# Matching grease and charge on a TerB family protein

Some binding sites ask for two kinds of chemistry at once. This one, on a TerB family tellurite resistance protein from Leptospira, is a patch of oily and aromatic side chains with acidic residues set among and around them. A binder has to cover the grease without burying unpaired charge, and offer polar partners without giving up close packing. The design here is a small helical protein of 91 residues, altered by a few swaps at a time. Every structure and every outcome below is computed by a prediction model, not measured, and real binding may differ.

Target sequence: MKMNYAKVLVSIWSYSCMADGIFHQKEGSLVGQMVKALFEEGCIFFDHQGEKTSIISELSDVFENPLPVKTVRNFSEGNPIMAAGFYEDACVIVSMDGALTKKEREFLDDLAKELEISSMDKKNIESRILEKKK

Starting binder sequence: SEVEEERKKHLKQLEELREEAREKAKDLEDLKIIKKKFNTAEAIFFNHVRKSIYYPEYRTPKSREILKKQQKIIQELSDFLEEKEEELENQ

Computed backbone of the complex, before any changes:
């Protein structure tokens, strides 16, 4: 279960990194940092005895070929808190390089619709993440 | 800190859910109710994990310790619910 959650999470990250149609060089480093953080928080339980490099390779493959959006939705079906969490991650990632482009806005709106995020959750998440200034 | 208090609150809720599951998962209908509560509790745990990835204020040693305690109960509940479902389906 937790490896499947990690794959879904990496898939959301991949879609979000590619939302403006441009793959940035630091996305590969991003996957490595995110996997390391998951290990440090002790949240990945592995079916495989022993090979950290196998798990990193598997999640890197998922980043390059993300799970279908329908699979991501099915994973969170009936769990609105989990679906909202996926949407929040997408918001965080697309806003990392500044103001949203039109393509990034369209991606977020399409993702919210696909994940069936409530209007209240969408508004609350966007207010916290996208309207947080600096 | 607010992060530590938020995580301690969910840890207590997980401990209460563990007790509730042990007391109330007696048939498949009750198990279904407990599994729904578990799915919500697990999603909250994963939200705490994700915040630790993005926000440095969530990465203190105390906050990580509390998160590891949450994770242990999540695993215990997951195992218990799987075993209990198998038992009840074989009746």
């Amino acid at each position: 279960m937790k490896m499947n959650y990690a794959k879904v999470l990496v898939s959301i990250w991949s879609y979000s990194c590619m939302a403006d149609g441009i793959f940035h060089q630091k996305e590969g480093s991003l996957v490595g940092q995110m996997v390391k953080a998951l290990f440090e928080e002790g949240c990945i339980f592995f079916d495989h005895q022993g090979e950290k490099t196998s798990i990193i390779s598997e999640l890197s493959d998922v980043f390059e070929n993300p799970l279908p959006v329908k699979t991501v939705r099915n994973f969170s079906e009936g769990n609105p808190i989990m679906a909202a969490g996926f949407y929040e991650d997408a918001c965080v990632i697309v806003s990392m390089d500044g103001a949203l482009t039109k393509k990034e806005r369209e991606f977020l709106d399409d993702l919210a619709k696909e994940l069936e995020i409530s209007s209240m959750d969408k508004k609350n998440i966007e207010s916290r993440i996208l309207e947080k200034k600096k | 800190s607010e992060v530590e208090e938020e995580r301690k609150k969910h840890l207590k809720q997980l401990e209460e859910l563990r007790e509730e599951a042990r007391e109330k998962a007696k048939d498949l209908e009750d198990l279904k109710i407990i599994k729904k509560k578990f799915n919500t509790a697990e999603a909250i745990f994963f939200n705490h994990v994700r915040k630790s990835i993005y926000y440095p204020e969530y990465r203190t040693p105390k906050s990580r310790e509390i998160l590891k305690k949450q994770q242990k109960i999540i695993q215990e509940l997951s195992d218990f619910l799987e075993e209990k479902e198998e038992e009840l389906e074989n009746q």

The starting binder works mainly through helix 2. There, A43, I44 and F46 cover target I81 and M82, with F46 also on target Y5. I53 and Y54 sit over target W13, M34 and L38, while R50 pairs with the acids E88 and D89 of the target. Nearby, S52 and helix 3's R64 and L67 meet target E41. Each mutant is compared with the template, meaning the best design so far.

## 1. S52N

What changes when S52, on helix 2 beside target E41, becomes asparagine? The S52N mutant comes out far ahead in the prediction and becomes the new template. Serine only rests against target E41; asparagine keeps that contact and adds a hydrogen bond. Its larger polar side chain probably suits an acidic neighbor better. Elsewhere, R50 gains a hydrogen bond to target Y5, and R59 settles against target E41.

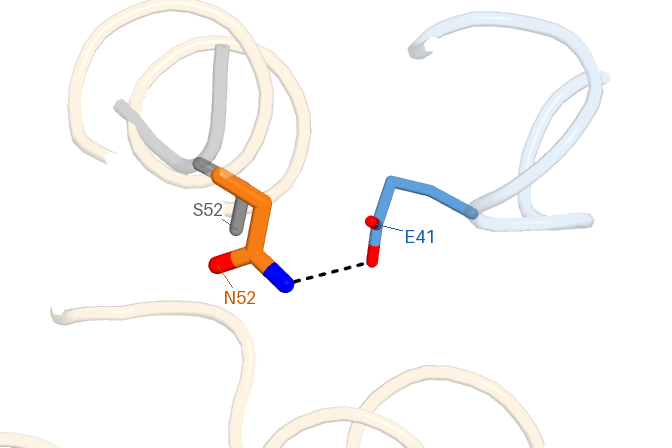
S52N beside target E41, with the old side chain in gray, the new one in orange and the target in blue. Throughout, dashed lines are the polar contacts of just the one model drawn; the text goes by what most predictions agree on, which may be fewer bonds.

## 2. A43G

How much does one methyl group matter at A43, on helix 2 over target I81 and M82? A43G is predicted to be harmful, so the template stays. Glycine only grazes target N79 and I81, likely because it has no side chain to cover the oily surface. R50 also loses target L9, I53 loses target A37, and E42 loses its salt bridge with target K2. New contacts from F45 and V49 to target F45, and from K68 to target I44, don't make up the difference.

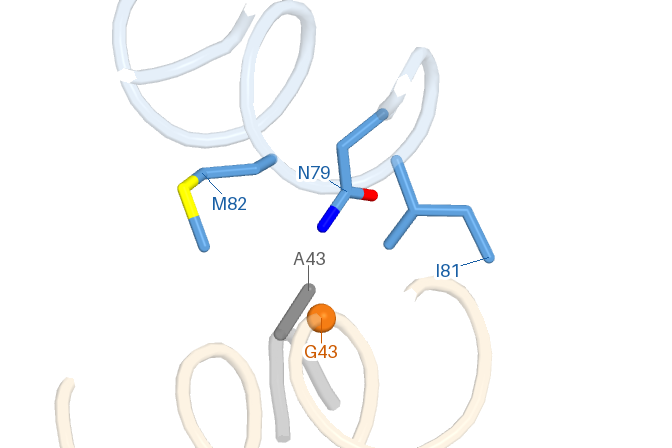
A43G near target N79, I81 and M82.

## 3. A43G/S78A/E89K

Does the same glycine fare differently alongside S78A and E89K, both on helix 3? This mutant also comes out behind in the prediction, and the template is kept. G43 again has only glancing contact with target N79, I81 and M82. S78 gives up a faint touch on target K2, while residue 89 has no steady target contact before or after. The lost alanine side chain is a plausible cause, given the previous mutant, but this trio alone can't prove it.

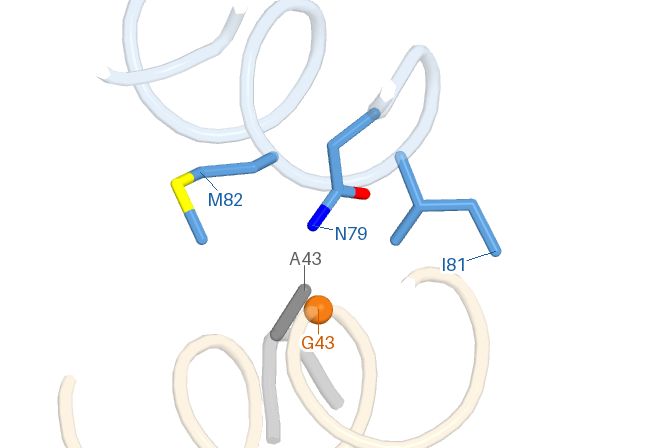
A43G, from the triple mutant, near target N79, I81 and M82.

## 4. S78A

And S78A by itself, at the helix 3 position near target K2? The swap is predicted to be harmless, leaving the modelled interaction about as strong as before, and the template doesn't change. Serine barely reaches target K2, and alanine has no steady contact at all. So little was there to begin with that losing the hydroxyl probably costs next to nothing.

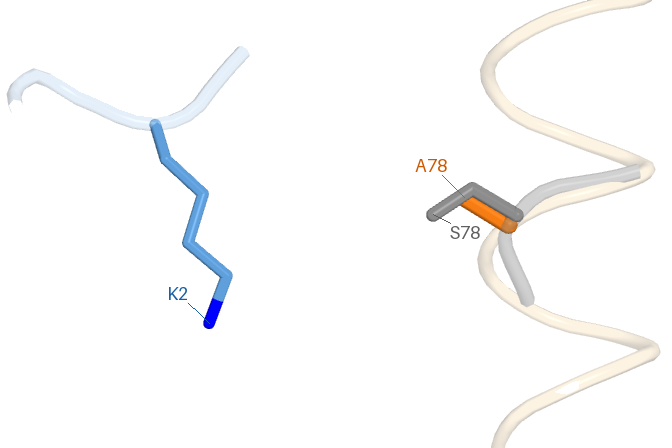
S78A near target K2.

## 5. I74L

Can leucine stand in for I74, which lies on helix 3 against target F45? I74L makes little difference in the prediction, and the template remains. That is less obvious from the contacts: leucine loses its hold on target F45, and E42 on helix 2 loses its salt bridge with target K2. Neither contact seems to carry much weight here, though the model doesn't show what compensates.

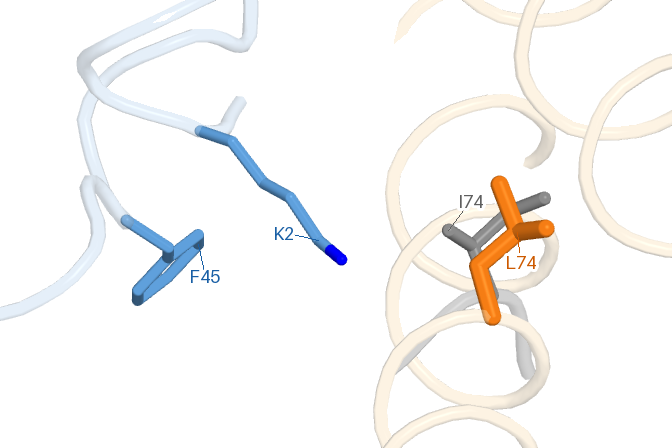
I74L near target K2 and F45.

## 6. E42N/F46M/R50K

What if three helix 2 positions change together: E42 near target K2, F46 over target Y5 and M82, and R50 by target D89? The triple mutant is predicted to be helpful, and all three swaps carry forward in a new template. N42 gives up the salt bridge with target K2. M46 keeps target Y5 but trades M82 for target I44 and F45. K50 retains its hydrogen bond to target Y5 and its salt bridge with D89, while losing the bond to the backbone of target G85. Keeping a positive charge beside D89 probably matters, but the gain can't be assigned to any one swap.

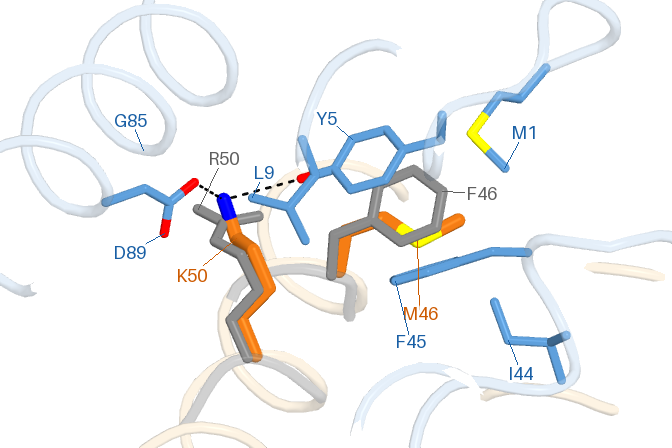
R50K and F46M among target M1, Y5, L9, I44, F45, G85 and D89.

## 7. A43G/F45L/N52I

How does helix 2 respond to A43G with F45L, near target I44, and N52I, beside target E41? The modelled interaction gets much weaker, and the template holds. G43 merely skims target N79, I81 and M82, and L45 loses target I44. I52 still rests on target E41, but its oily side chain can't offer a hydrogen bond to the acid. K50 also stops packing on target Y5, while K51 moves away from the like charge of target R128. The blame is shared among the swaps.

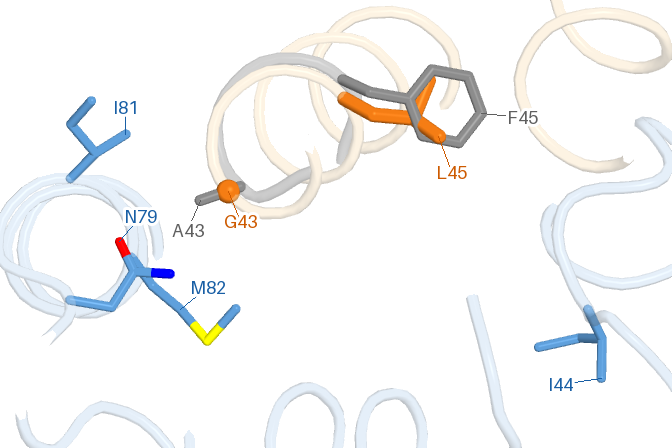
A43G and F45L near target I44, N79, I81 and M82.

## 8. V49Y/K50N/I53F

What do larger aromatics at V49 and I53 do, with asparagine at K50? All three positions are on helix 2, and together the swaps come out far behind in the prediction. The template is unchanged. Its V49 lightly touches target E41 and G42, K50 pairs with target D89, and I53 fills the space by target W13, M34, A37 and L38. The model finds no reliable placement for the mutant, so new contacts can't be compared. One likely problem is that N50 has no positive charge to offer D89.

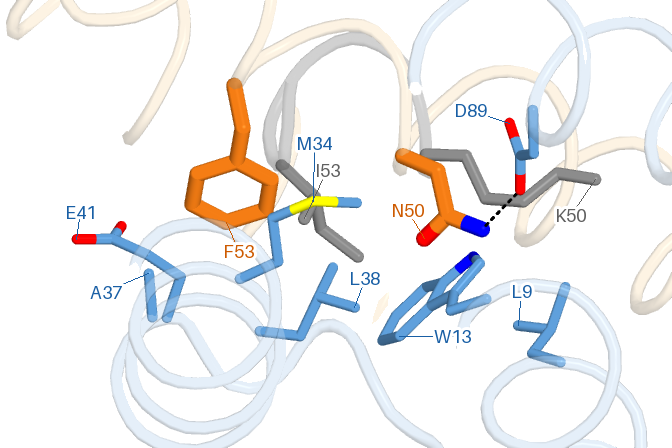
K50N and I53F near target L9, W13, M34, A37, L38, E41 and D89.

## 9. Y54R

Would an arginine at Y54 profit from the target's acids? Y54R, on helix 2, is predicted to be very harmful, so the template stays in place. Tyrosine hydrogen-bonds to target W13 and D89 and packs on both, as well as on M34 and V92. Arginine does form salt bridges with target E88 and D89, but loses W13 and M34. K50 also drops target Y5 in favor of G85. The added charge seems a poor trade for an aromatic ring on this oily surface.

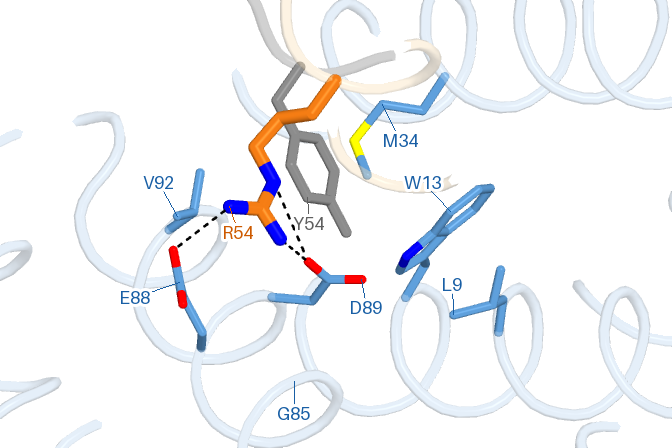
Y54R near target L9, W13, M34, G85, E88, D89 and V92.

## 10. F45L/K50E/Q71E

What happens when K50 turns acidic, along with F45L on helix 2 and Q71E on helix 3? The prediction puts this mutant far behind, and the template survives. In that template, F45 and Q71 both lie against target I44, while K50 bridges to target D89. The mutant has no dependable modelled placement. Glutamate at 50 would probably repel D89 rather than pair with it, though the other two swaps may contribute.

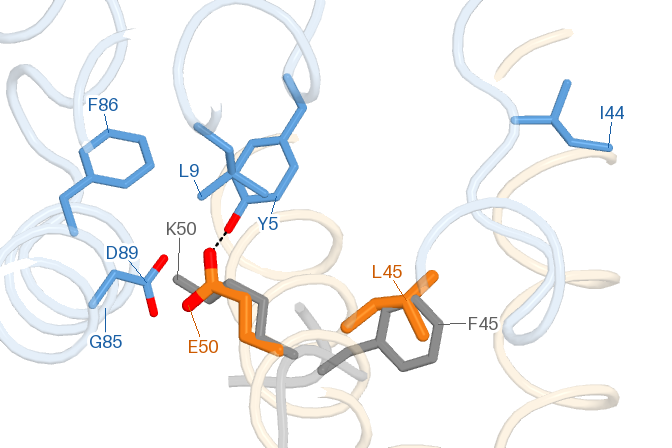
K50E and F45L near target Y5, L9, I44, G85, F86 and D89.

## 11. Y54L

If the surface under Y54 is oily, will leucine do? Y54L comes out far behind in the prediction, and the template carries on. L54 keeps only target M34, losing W13, D89 and V92. Leucine is oily, but it has neither an aromatic ring nor a hydroxyl, which may be why it falls short. K50 also leaves target Y5 and N52 leaves E41, despite new hydrogen bonds from N47 and K50 to the backbones of target I81 and G85.

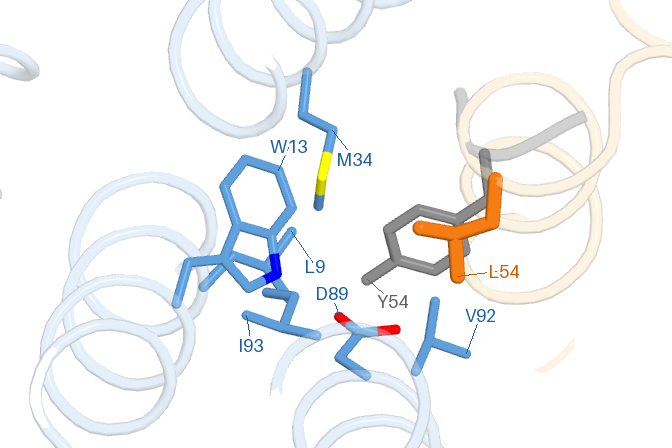
Y54L near target L9, W13, M34, D89, V92 and I93.

## 12. V49I/I53N/E82A

How do a slightly larger V49, a polar residue at I53 and a neutral one at E82 combine? The mutant is predicted to be harmful, and the template is retained. I49 gains packing on target E41 and C43, but N53 keeps only M34 of the four oily residues that I53 covers. Position 82, on helix 3, has no steady target contact either way. The whole binder shifts, and K50 loses target Y5 while N52 loses E41. A polar side chain in an oily pocket is a likely part of the cost, but not a proven one.

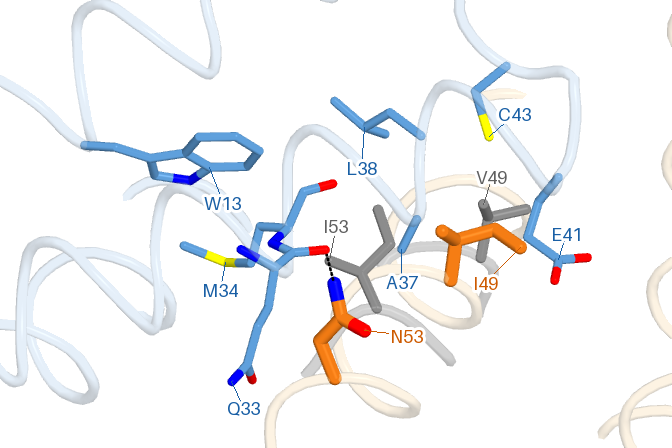
I53N and V49I near target W13, Q33, M34, A37, L38, E41 and C43.

## 13. T40L

Does more grease help at T40, on helix 2 near target N79 and I81? T40L leaves the prediction about where it was, and the template stays. Threonine only brushes those two target residues, whereas leucine packs on both. The extra contact brings no visible gain, perhaps because this spot adds little to the interface.

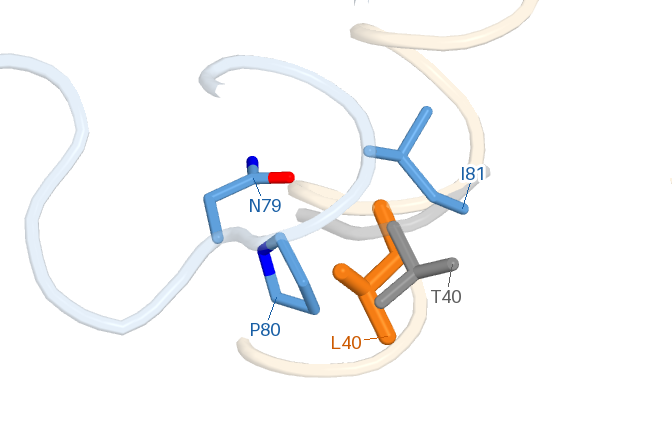
T40L near target N79, P80 and I81.

## 14. A43P/F45M/K50V

Can helix 2 take a proline at A43, with methionine at F45 and valine at K50? The modelled interaction becomes far weaker, and the template is untouched. No trustworthy placement emerges to compare with the template, where A43 covers target I81 and M82, F45 meets I44 and K50 pairs with D89. Proline tends to disrupt a helix, and valine can't replace lysine's charge; either could be at fault.

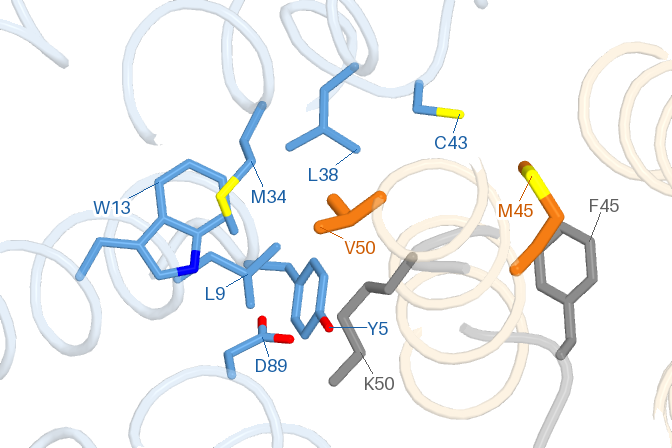
K50V and F45M near target Y5, L9, W13, M34, L38, C43 and D89.

## 15. E82L

What does leucine do at E82, on helix 3? It is predicted to be harmless, and the template doesn't move. Neither glutamate nor leucine has a steady contact with the target, so the small effect makes sense: this side chain appears to sit outside the working interface.

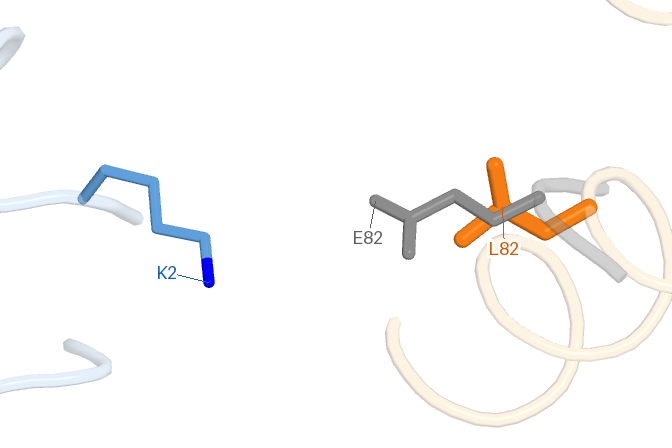
E82L, with target K2 shown nearby.

## 16. N47D/N52S/Q71K

How does the interface take an acid at N47, serine again at N52 and lysine at Q71? This mutant is far behind in the prediction, and the template is kept. D47, on helix 2, faces the like charge of target E88, a probable source of repulsion. S52 only skims target E41. On helix 3, K71 gains a hydrogen bond to the backbone of target G42, but that doesn't rescue the design. Y54 also loses its packing on target W13, and the three effects can't be separated.

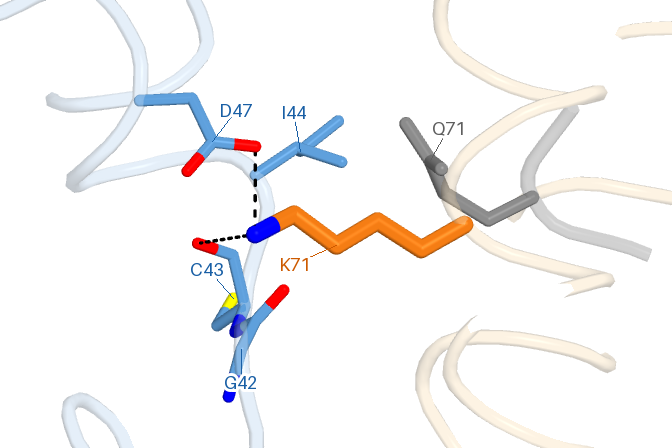
Q71K near target G42, C43, I44 and D47.

## 17. T40I/F45M/R59K

What comes of T40I and F45M on helix 2 with R59K in a loop? The trio is predicted to be harmless overall, and the template remains. I40 packs on target N79 and I81, M45 lets go of target I44, and K59 touches E41 only lightly. K50 and I53 also lose packing on target Y5 and W13, respectively. The contacts don't explain why the balance holds, and small effects may be cancelling.

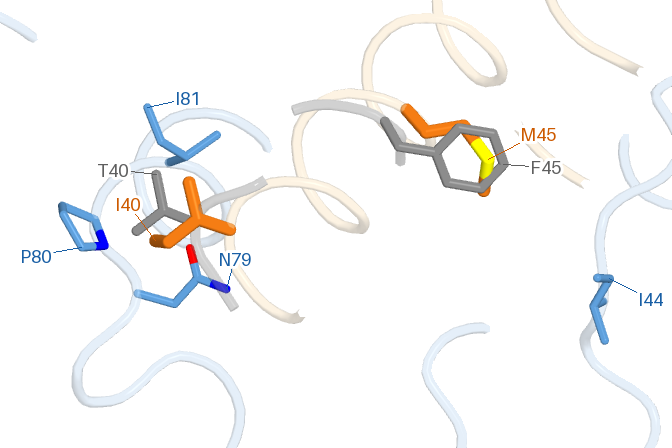
T40I and F45M near target I44, N79, P80 and I81.

## 18. A25L/M46Y/K50R

Is a ring at M46 or an arginine at K50 any better, with A25L in a distant loop? The mutant comes out behind in the prediction, so the template stands. L25 has no steady target contact. Y46 packs on target M1, Y5 and I44 but loses F45. R50 keeps the salt bridge with target D89 and adds a bond to the backbone of G85. With so much preserved, the contacts leave the loss largely unexplained.

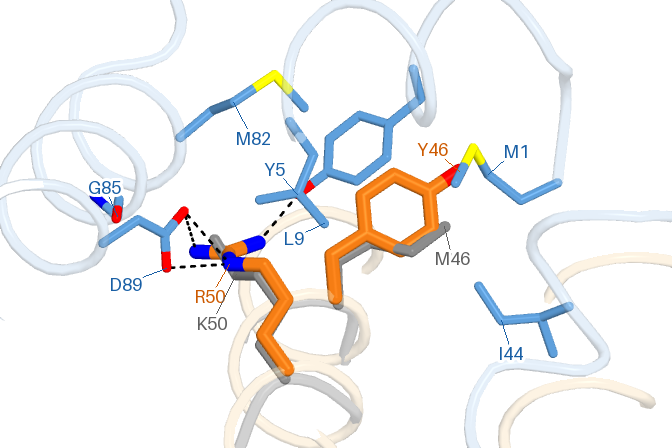
K50R and M46Y near target M1, Y5, L9, I44, M82, G85 and D89.

## 19. K50R/I53V/E82M

And arginine at K50 with a trimmed I53 and methionine at E82? The prediction is much weaker, and the template holds. R50 again keeps target Y5 and D89 and gains G85. V53 still meets target W13, A37 and L38 but loses M34, perhaps because valine is smaller. M82 has no steady contact. The shorter side chain at 53 is a suspect, not a certainty.

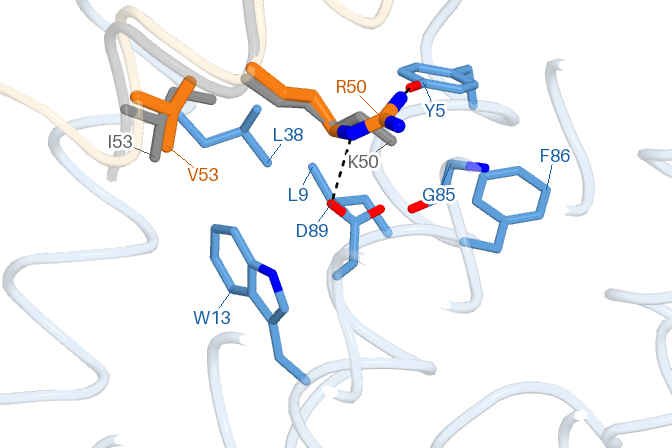
K50R and I53V near target Y5, L9, W13, L38, G85, F86 and D89.

## The design that remains

The overall best is the starting binder with S52N/E42N/F46M/R50K, and it is predicted to be far better than the start.

Final binder sequence: SEVEEERKKHLKQLEELREEAREKAKDLEDLKIIKKKFNTANAIFMNHVKKNIYYPEYRTPKSREILKKQQKIIQELSDFLEEKEEELENQ

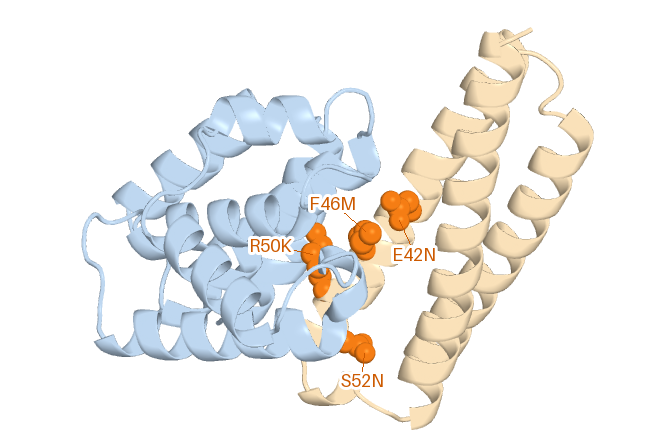
The whole final complex, with the target in pale blue, the binder in pale orange and the changed side chains as orange spheres.

## What this target wants from a binder

The predictions favor a binder that leads with helix 2. The clearest demand is at position 54: tyrosine combines a ring with hydrogen bonding over target W13, M34, D89 and V92, and neither arginine nor leucine replaces it. Position 43 wants at least alanine's small oily side chain over target I81 and M82, since glycine alone is harmful.

Other lessons are less certain. Position 53 seems to want isoleucine, as every mutant that changes it falls behind, though always in company. Position 50 appears to need a positive charge near target D89. Lysine is in the best design, but it has never been compared with arginine on its own. Methionine at 46 belongs to the same helpful trio, so its share is unknown. At 52, asparagine clearly beats serine beside target E41, although in the final model it packs there without the hydrogen bond first seen.

Positions 40, 74, 78 and 82 look forgiving, so changes there offer little. What to avoid is acid facing target E88 or D89, polar residues in the oily pocket around W13 and M34, and proline within helix 2, all of them cautions drawn from combined swaps. New contacts alone are a poor guide: several losing mutants gain some, but give up better ones.